# Editing a nanobody against a filamentous hemagglutinin domain

The target was a filamentous hemagglutinin N-terminal domain-containing protein from Synechococcus. Its site sets aromatic and methionine side chains on β-strands beside arginines and a lysine, so a binder has to cover greasy surface while accommodating positive charge. The binder was a 114-residue nanobody (VHH).

Target sequence: MHAQVVGSSGARNLSTQVGGTSSDAVITGGTQRGNKLFHSFSRFDIAPGSSAVFDGSGTNGVGMIFGRIETGPSKLAGPLGGRNWGGASPALMLMNPFGF

Starting nanobody: QVQLVESGGGLVQVGGSLRLSCVVSGSISDYYWMGWYRQAPGKRREMVADIFVFDLTVYAGSVKGRFTISRDNAKKTSYLQMNNVKPEDTGVYYCRLENNRIYWGQGTQVTVSS

Predicted structure:
Amino acid sequence: MHAQVVGSSGARNLSTQVGGTSSDAVITGGTQRGNKLFHSFSRFDIAPGSSAVFDGSGTNGVGMIFGRIETGPSKLAGPLGGRNWGGASPALMLMNPFGF
Amino acid sequence: QVQLVESGGGLVQVGGSLRLSCVVSGSISDYYWMGWYRQAPGKRREMVADIFVFDLTVYAGSVKGRFTISRDNAKKTSYLQMNNVKPEDTGVYYCRLENNRIYWGQGTQVTVSS
């Protein structure tokens, strides 16, 4: 079982970067406007035993994180969190019109 | 119920300009994308432009630099300013709202004449 977290390509690419391992995705990059950080994904799935983390390295002043998921439903069956936000705890808002 | 109503379509000459509007009625979440898609006969509906409620914008490559999406939060309205139009811009333009659902308008025809 894997984390299947894939940043959008094409017109909706917001410079979302996904690294880490097949089991433990690390999300960096995105597009920042003020205190809001935007990400866009073609896939966002976390299998049991897998995880995803939004990593704040290289950002400053983020208070909210928005994630757009564009191509299909998401299964969030493992941990989803953040790290490296400098003591801040940005709110995370994932939006998937195909459902969770 | 959420409803989207487009207006502003019509006939426009090559190189001309046209402004489309989309008004949202009903209750919606605080966080959403509004966008414009278009469909020419016999082709798939394609994204033209999207704007998030906090004014983050994305554009299809074919319209970048010519079209501008904007919004007025108080009026719950999105605008598509189409400048320097080309024959390939002809089609039905649909307003789209996306949060944890997708809502579509009924479409407005844009025809670019030579």

All structures and outcomes here were computed and have no experimental backing. Numbering runs sequentially along each chain rather than following an antibody scheme. Each step was made on, and compared with, the best design so far, called the reference.

## Step 1: Val58 to Leu

The binder's Val58, in CDR2, only grazed the target's loop residues Ala11, Arg12 and Leu14. Val58 to Leu on the target: a probable improvement in predicted binding. Leu58 rested against Arg12 and Leu14, its extra carbon presumably reaching nonpolar surface that valine could not. This became the reference.

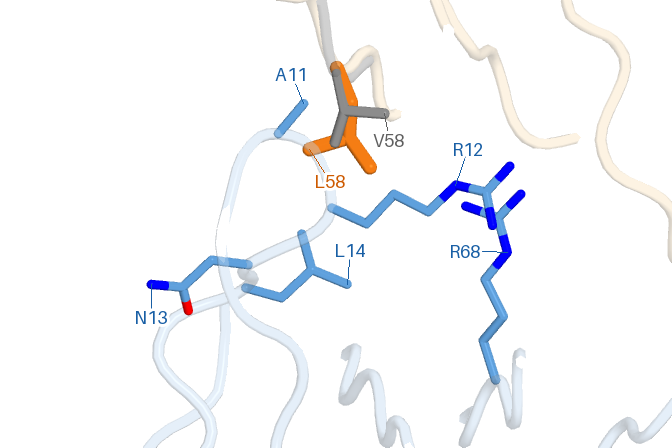
Val58 to Leu near the target's Ala11, Arg12 and Leu14, with the old side chain gray, the new one orange and target residues blue. Throughout, dashed lines are the polar contacts of just the one model drawn; the description keeps to bonds found in a majority of the models.

## Step 2: Phe54 to Asp, Tyr59 to Ser, Glu98 to Tyr

In CDR2, Phe54 lay against the target's Lys36, Phe38 and Phe66, and Tyr59 brushed Ala11. Glu98, in CDR3, formed a salt bridge with the target's Arg68 and touched Pro97. These edits yielded a looser predicted binder and were dropped.

Asp54 paired with Lys36 but left the phenylalanines, while Ser59 still brushed Ala11. Tyr98 met Arg68 and Pro97 and hydrogen-bonded to the backbone of Ile69 and Met95. Lost aromatic packing or the lost Arg68 salt bridge could each have contributed.

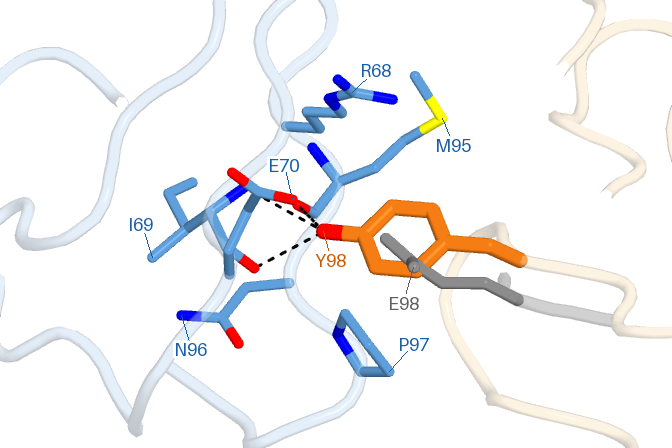
Glu98 to Tyr beside the target's Arg68, Ile69, Met95 and Pro97.

## Step 3: Arg101 to Leu

Arg101, in CDR3, made only glancing contact with the target's Pro97. Scoring the leucine variant suggested poorer binding, and arginine stayed. Leu101 was just as peripheral, so the contacts did not explain the decline.

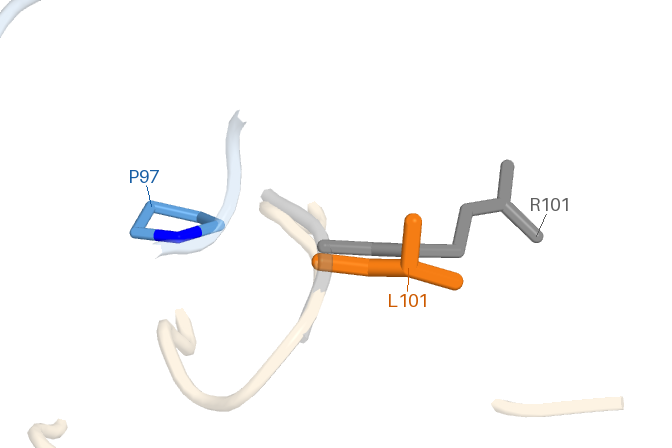
Arg101 to Leu near the target's Pro97.

## Step 4: Asp55 to Asn, Glu98 to Thr, Ile102 to Thr

The binder's Asp55 had no steady partner, Glu98 paired with the target's Arg68, and Ile102 covered Pro97 and Phe98. The predicted result was a large impairment, and the edits were discarded. The binder could not be placed reliably, leaving no new contacts to read. Removing a charge partner and a hydrophobic contact together may have unsettled CDR3.

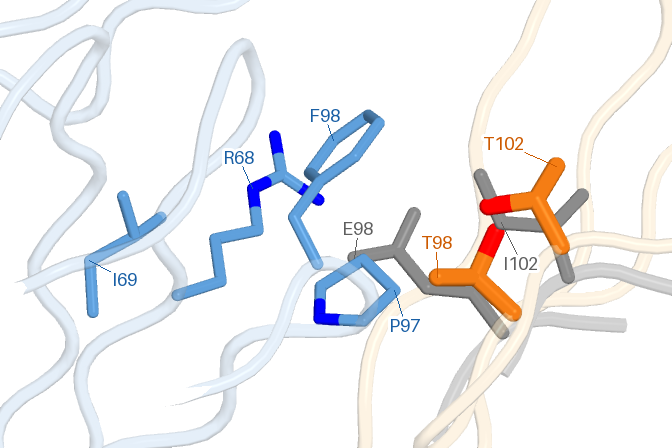
Glu98 to Thr and Ile102 to Thr, with the target's Arg68, Pro97 and Phe98.

## Step 5: Leu58 to Glu

The binder's Leu58 sat against the target's Arg12 and Leu14. Glutamate here yielded a much looser predicted binder and was not kept. Glu58 formed a salt bridge with Arg12 and touched Ala11, but left Leu14. Other contacts shifted too, with the binder's Phe52 losing the target's Phe66. The ion pair apparently could not repay the lost nonpolar fit.

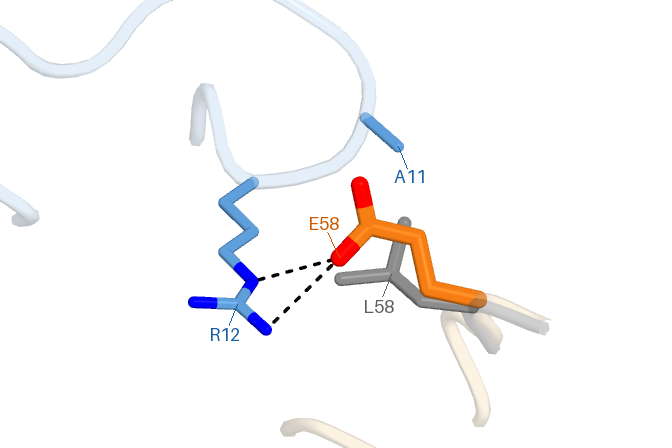
Leu58 to Glu near the target's Ala11 and Arg12, with the old binder laid onto the new pose.

## Step 6: Leu58 to Asp

The same leucine, lying on the target's Arg12 and Leu14, became a shorter acid. Scoring suggested far poorer binding, so Leu58 remained. Asp58 touched Ala11 and hydrogen-bonded to the Arg12 backbone, while the binder's Phe54 lost Phe66 and its Ile102 lost Phe98. Both acids thus pointed to a position that prefers hydrocarbon, despite the arginine nearby.

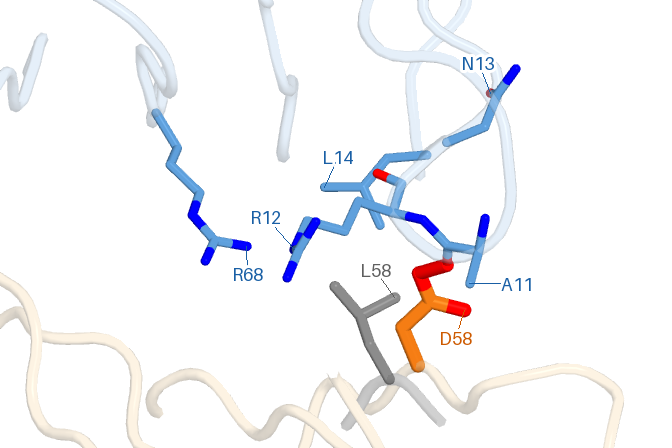
Leu58 to Asp beside the target's Ala11, Arg12 and Leu14.

## Step 7: Asp50 to Glu, Val53 to Ile, Phe54 to Asp

In CDR2, Asp50 bridged the target's Arg12 and Arg68, Val53 had no steady contact, and Phe54 covered Lys36, Phe38 and Phe66. These edits on the target: a probable improvement in modelled binding. All three entered the reference.

Glu50 kept the arginine pairings, Ile53 took over the surface Phe54 had covered, and Asp54 formed a salt bridge with Lys36. Unlike in step 2, a neighbor filled the vacated patch. That may explain the difference, although no edit was isolated.

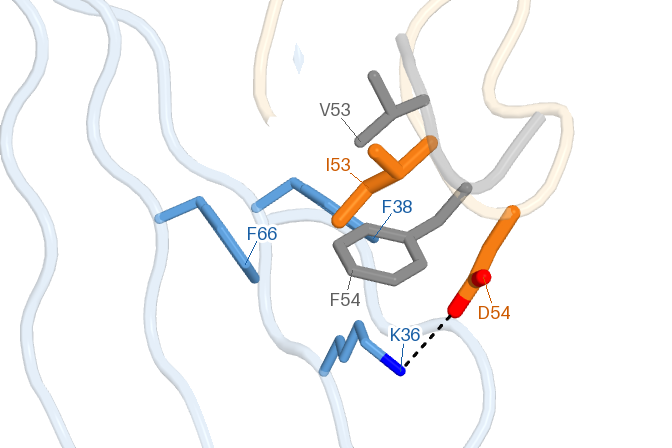
Phe54 to Asp and Val53 to Ile against the target's Lys36, Phe38 and Phe66.

## Step 8: Phe52 to Leu

Phe52, in CDR2, spanned the target's Phe38, Phe66 and Met95. Leucine, applied to this binder, yielded much looser predicted binding and was set aside. Leu52 reached only Phe38, and new contacts nearby, such as the binder's Trp33 with Met95, did not compensate. The broad, flat ring was probably needed to span these strand residues.

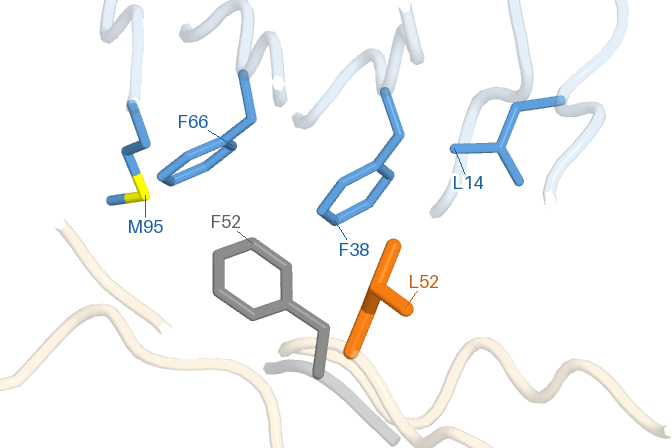
Phe52 to Leu among the target's Phe38, Phe66 and Met95.

## Step 9: Tyr31 to Asn, Asp54 to Thr, Asn100 to Leu

Tyr31, in CDR1, lay on the target's Phe66 and Met93. The binder's Asp54 paired with Lys36, and its Asn100 skimmed Met95 through Pro97. Scoring suggested poorer binding, and the reference stood.

Asn31 retained only Met93, Thr54 had no steady partner, and Leu100 stayed marginal. The binder's Ile53 also slipped off Lys36 and Phe38. Thinner coverage of the strands was a plausible cause.

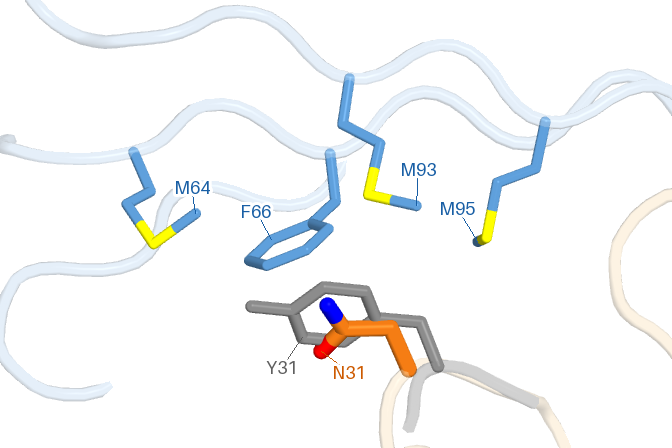
Tyr31 to Asn near the target's Phe66 and Met93.

## Step 10: Asn99 to Gln

Asn99, in CDR3, lightly touched the target's Met95, Asn96 and Pro97. Glutamine gave a probable improvement in predicted binding and was carried forward. Gln99 itself merely grazed Pro97, but over in CDR2 the backbones of Asp54 and Asp55 gained hydrogen bonds to the target's Arg33. The benefit may have come indirectly, from a small shift in how the binder sat.

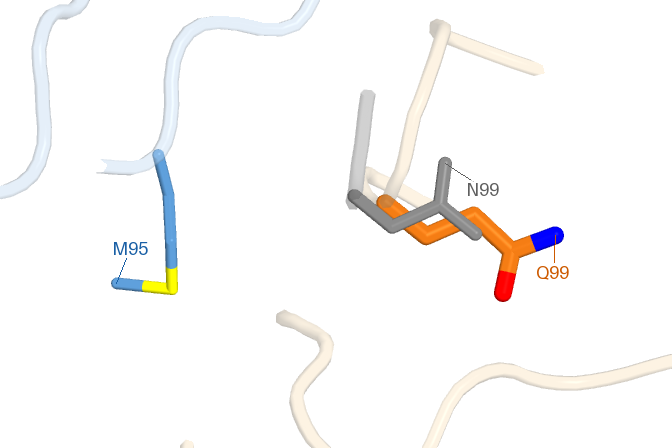
Asn99 to Gln near the target's Met95.

## Step 11: Trp33 to Tyr, Phe52 to Tyr, Arg101 to Val

Trp33, in CDR1, leaned on the target's Arg68. The binder's Phe52 covered Phe38, Phe66 and Met95, and its Arg101 brushed Pro97. Together the edits yielded a far looser predicted binder and were abandoned.

Tyr33 moved to Met95, Tyr52 left the hydrophobic cluster to hydrogen-bond with Arg68, and Val101 remained peripheral. The hydroxyl may have drawn ring 52 from its nonpolar seat, though the other edits could share the blame.

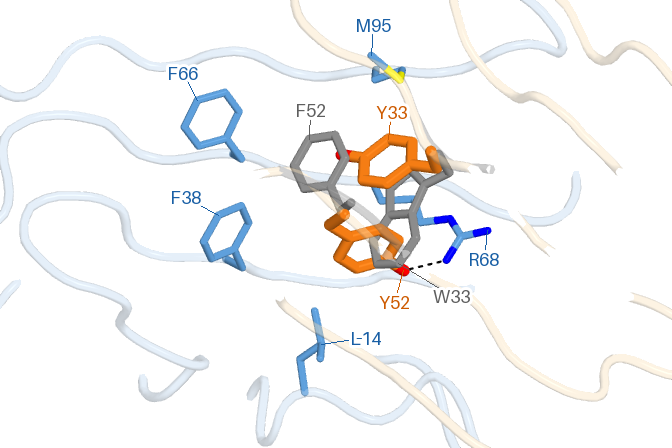
Phe52 to Tyr and Trp33 to Tyr, with the target's Phe38, Phe66, Arg68 and Met95.

## Step 12: Ile53 to Phe

The binder's Ile53 nestled against the target's Lys36, Phe38 and Phe66. Scoring phenylalanine suggested much poorer binding, so isoleucine stayed. Phe53 held only Phe66, and the binder's Asp55 lost its backbone bond to Arg33. The ring was probably too bulky or rigid for this space.

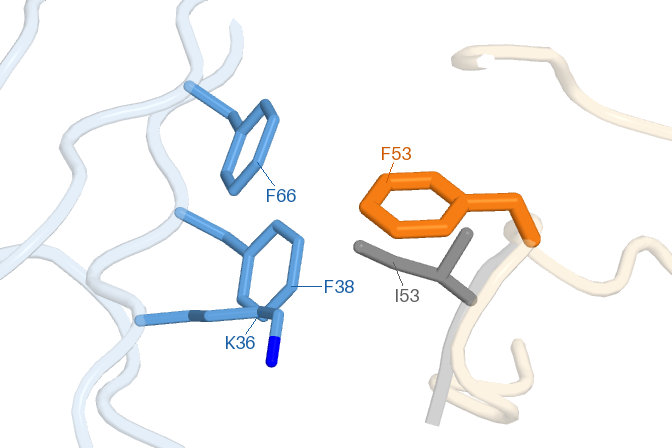
Ile53 to Phe beside the target's Lys36, Phe38 and Phe66.

## Step 13: Tyr31 to Ser, Phe52 to Val, Leu58 to Ile

The binder's Tyr31 touched the target's Phe66 and Met93, Phe52 covered Phe38, Phe66 and Met95, and Leu58 now rested on Arg12 alone. The prediction was a large impairment, and none of the edits was retained.

Ile58 reached Ala11, Arg12 and Leu14, but Ser31 kept only Phe66 and Val52 only Phe38. The backbone bonds to Arg33 also disappeared. Removing the rings likely dominated, in line with step 8.

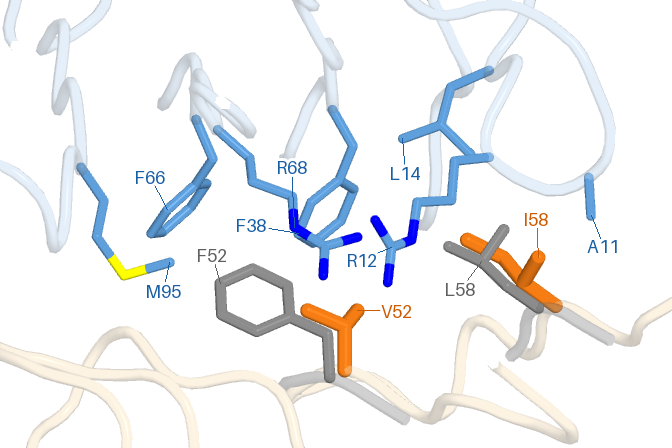
Leu58 to Ile and Phe52 to Val, with the target's Arg12, Leu14, Phe38, Phe66 and Met95.

## Step 14: Ile53 to Thr, Leu58 to Arg, Gln99 to Arg

The binder's Ile53 contacted the target's Lys36, Phe38 and Phe66, Leu58 lay on Arg12, and Gln99 grazed Pro97. This set yielded a much looser predicted binder and was dropped.

Thr53 had no steady contact, Arg58 hydrogen-bonded to the backbone of Ala11 and Asn13, and Arg99 stayed marginal. The binder's Asp55 gained a salt bridge with Lys36. Lost hydrophobic cover and added positive charge facing a basic site could both have hurt.

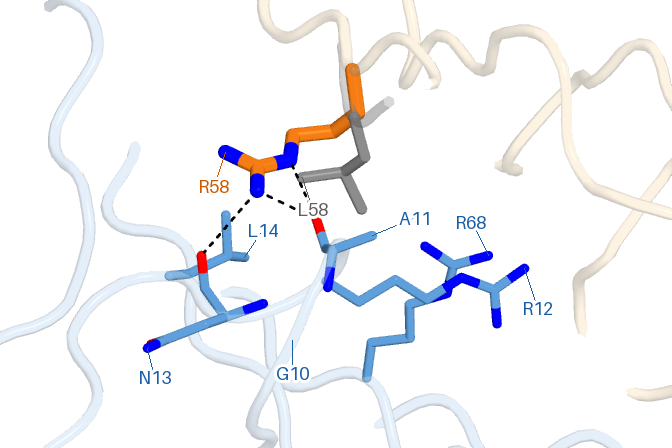
Leu58 to Arg near the target's Ala11, Arg12 and Asn13.

## Step 15: Asp54 to Leu

The binder's Asp54 formed a salt bridge with the target's Lys36 and a backbone hydrogen bond to Arg33. Scoring leucine suggested essentially unchanged binding, and the reference kept aspartate. Leu54 preserved the backbone bond and lay along Arg33 and Lys36. The salt bridge therefore seemed replaceable by packing against these long side chains.

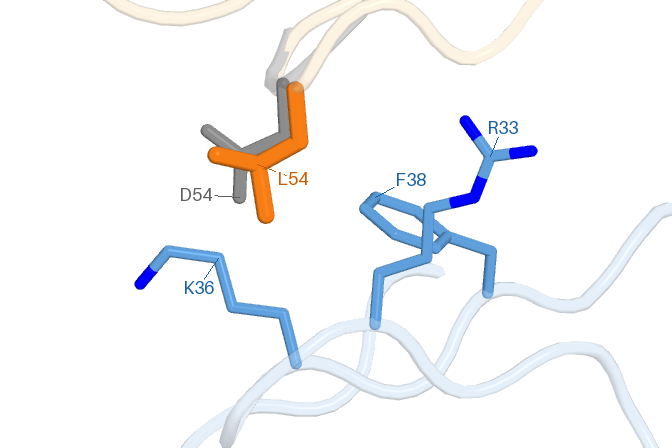
Asp54 to Leu beside the target's Arg33 and Lys36.

## Step 16: Glu50 to Asp, Asp54 to Phe, Asn100 to Phe

The binder's Glu50 bridged the target's Arg12 and Arg68, Asp54 engaged Arg33 and Lys36, and Asn100 skimmed Asn96 and Pro97. These edits on the target: a probable impairment of predicted binding. The reference stood.

Asp50 kept its salt bridges, and Phe100 only brushed Pro97. Phe54 reclaimed Lys36, Phe38 and Phe66 while Ile53 lost them, suggesting that the neighbors competed for one patch.

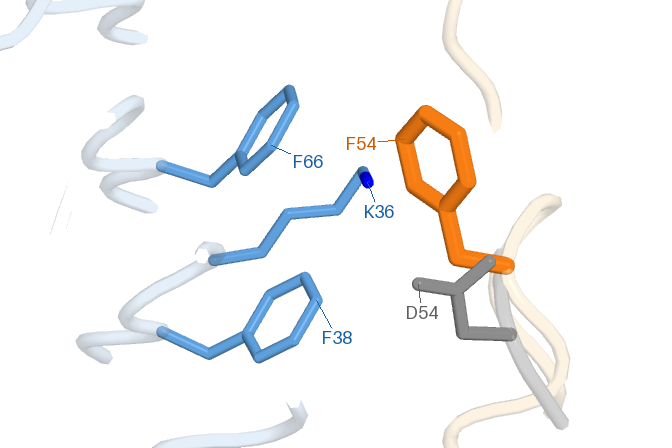
Asp54 to Phe against the target's Lys36, Phe38 and Phe66.

## What the predictions favor on this target

The best design came from step 10 and was predicted to bind far better than the start, with a confidently modelled interface. It carried Asp50 to Glu, Val53 to Ile, Phe54 to Asp, Val58 to Leu and Asn99 to Gln.

Final nanobody: QVQLVESGGGLVQVGGSLRLSCVVSGSISDYYWMGWYRQAPGKRREMVAEIFIDDLTLYAGSVKGRFTISRDNAKKTSYLQMNNVKPEDTGVYYCRLEQNRIYWGQGTQVTVSS

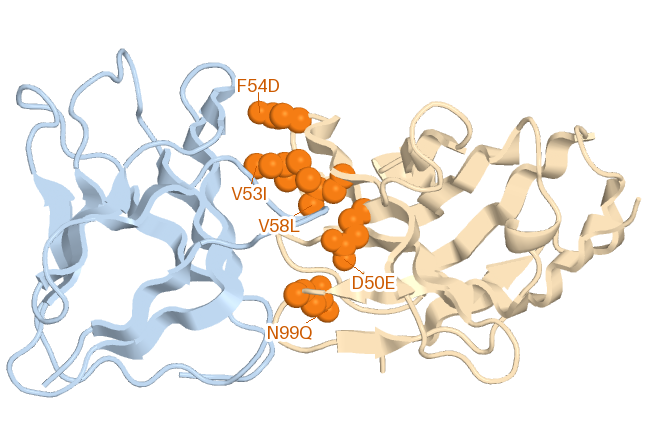
The final complex, with the target pale blue, the binder pale orange and side chains that differ from the start as orange spheres.

The predictions favor a hydrophobic core over the target's Phe38, Phe66 and Met95, built from the binder's Phe52 and Ile53 and flanked by Tyr31. Position 58 is best served by leucine beside the target's Arg12, and position 54 accepts aspartate or leucine, with its backbone bonded to Arg33. Glutamine is preferred to asparagine at 99, and arginine to leucine at 101, though neither touches much.

The favored design also has acids at 50 and 98 facing the target's arginines, Trp33 against Arg68, and Ile102 over Pro97 and Phe98, although none of these positions was tested alone. The predictions argue against shrinking Phe52, putting a ring at 53, or placing an acid at 58, even one that gains a salt bridge.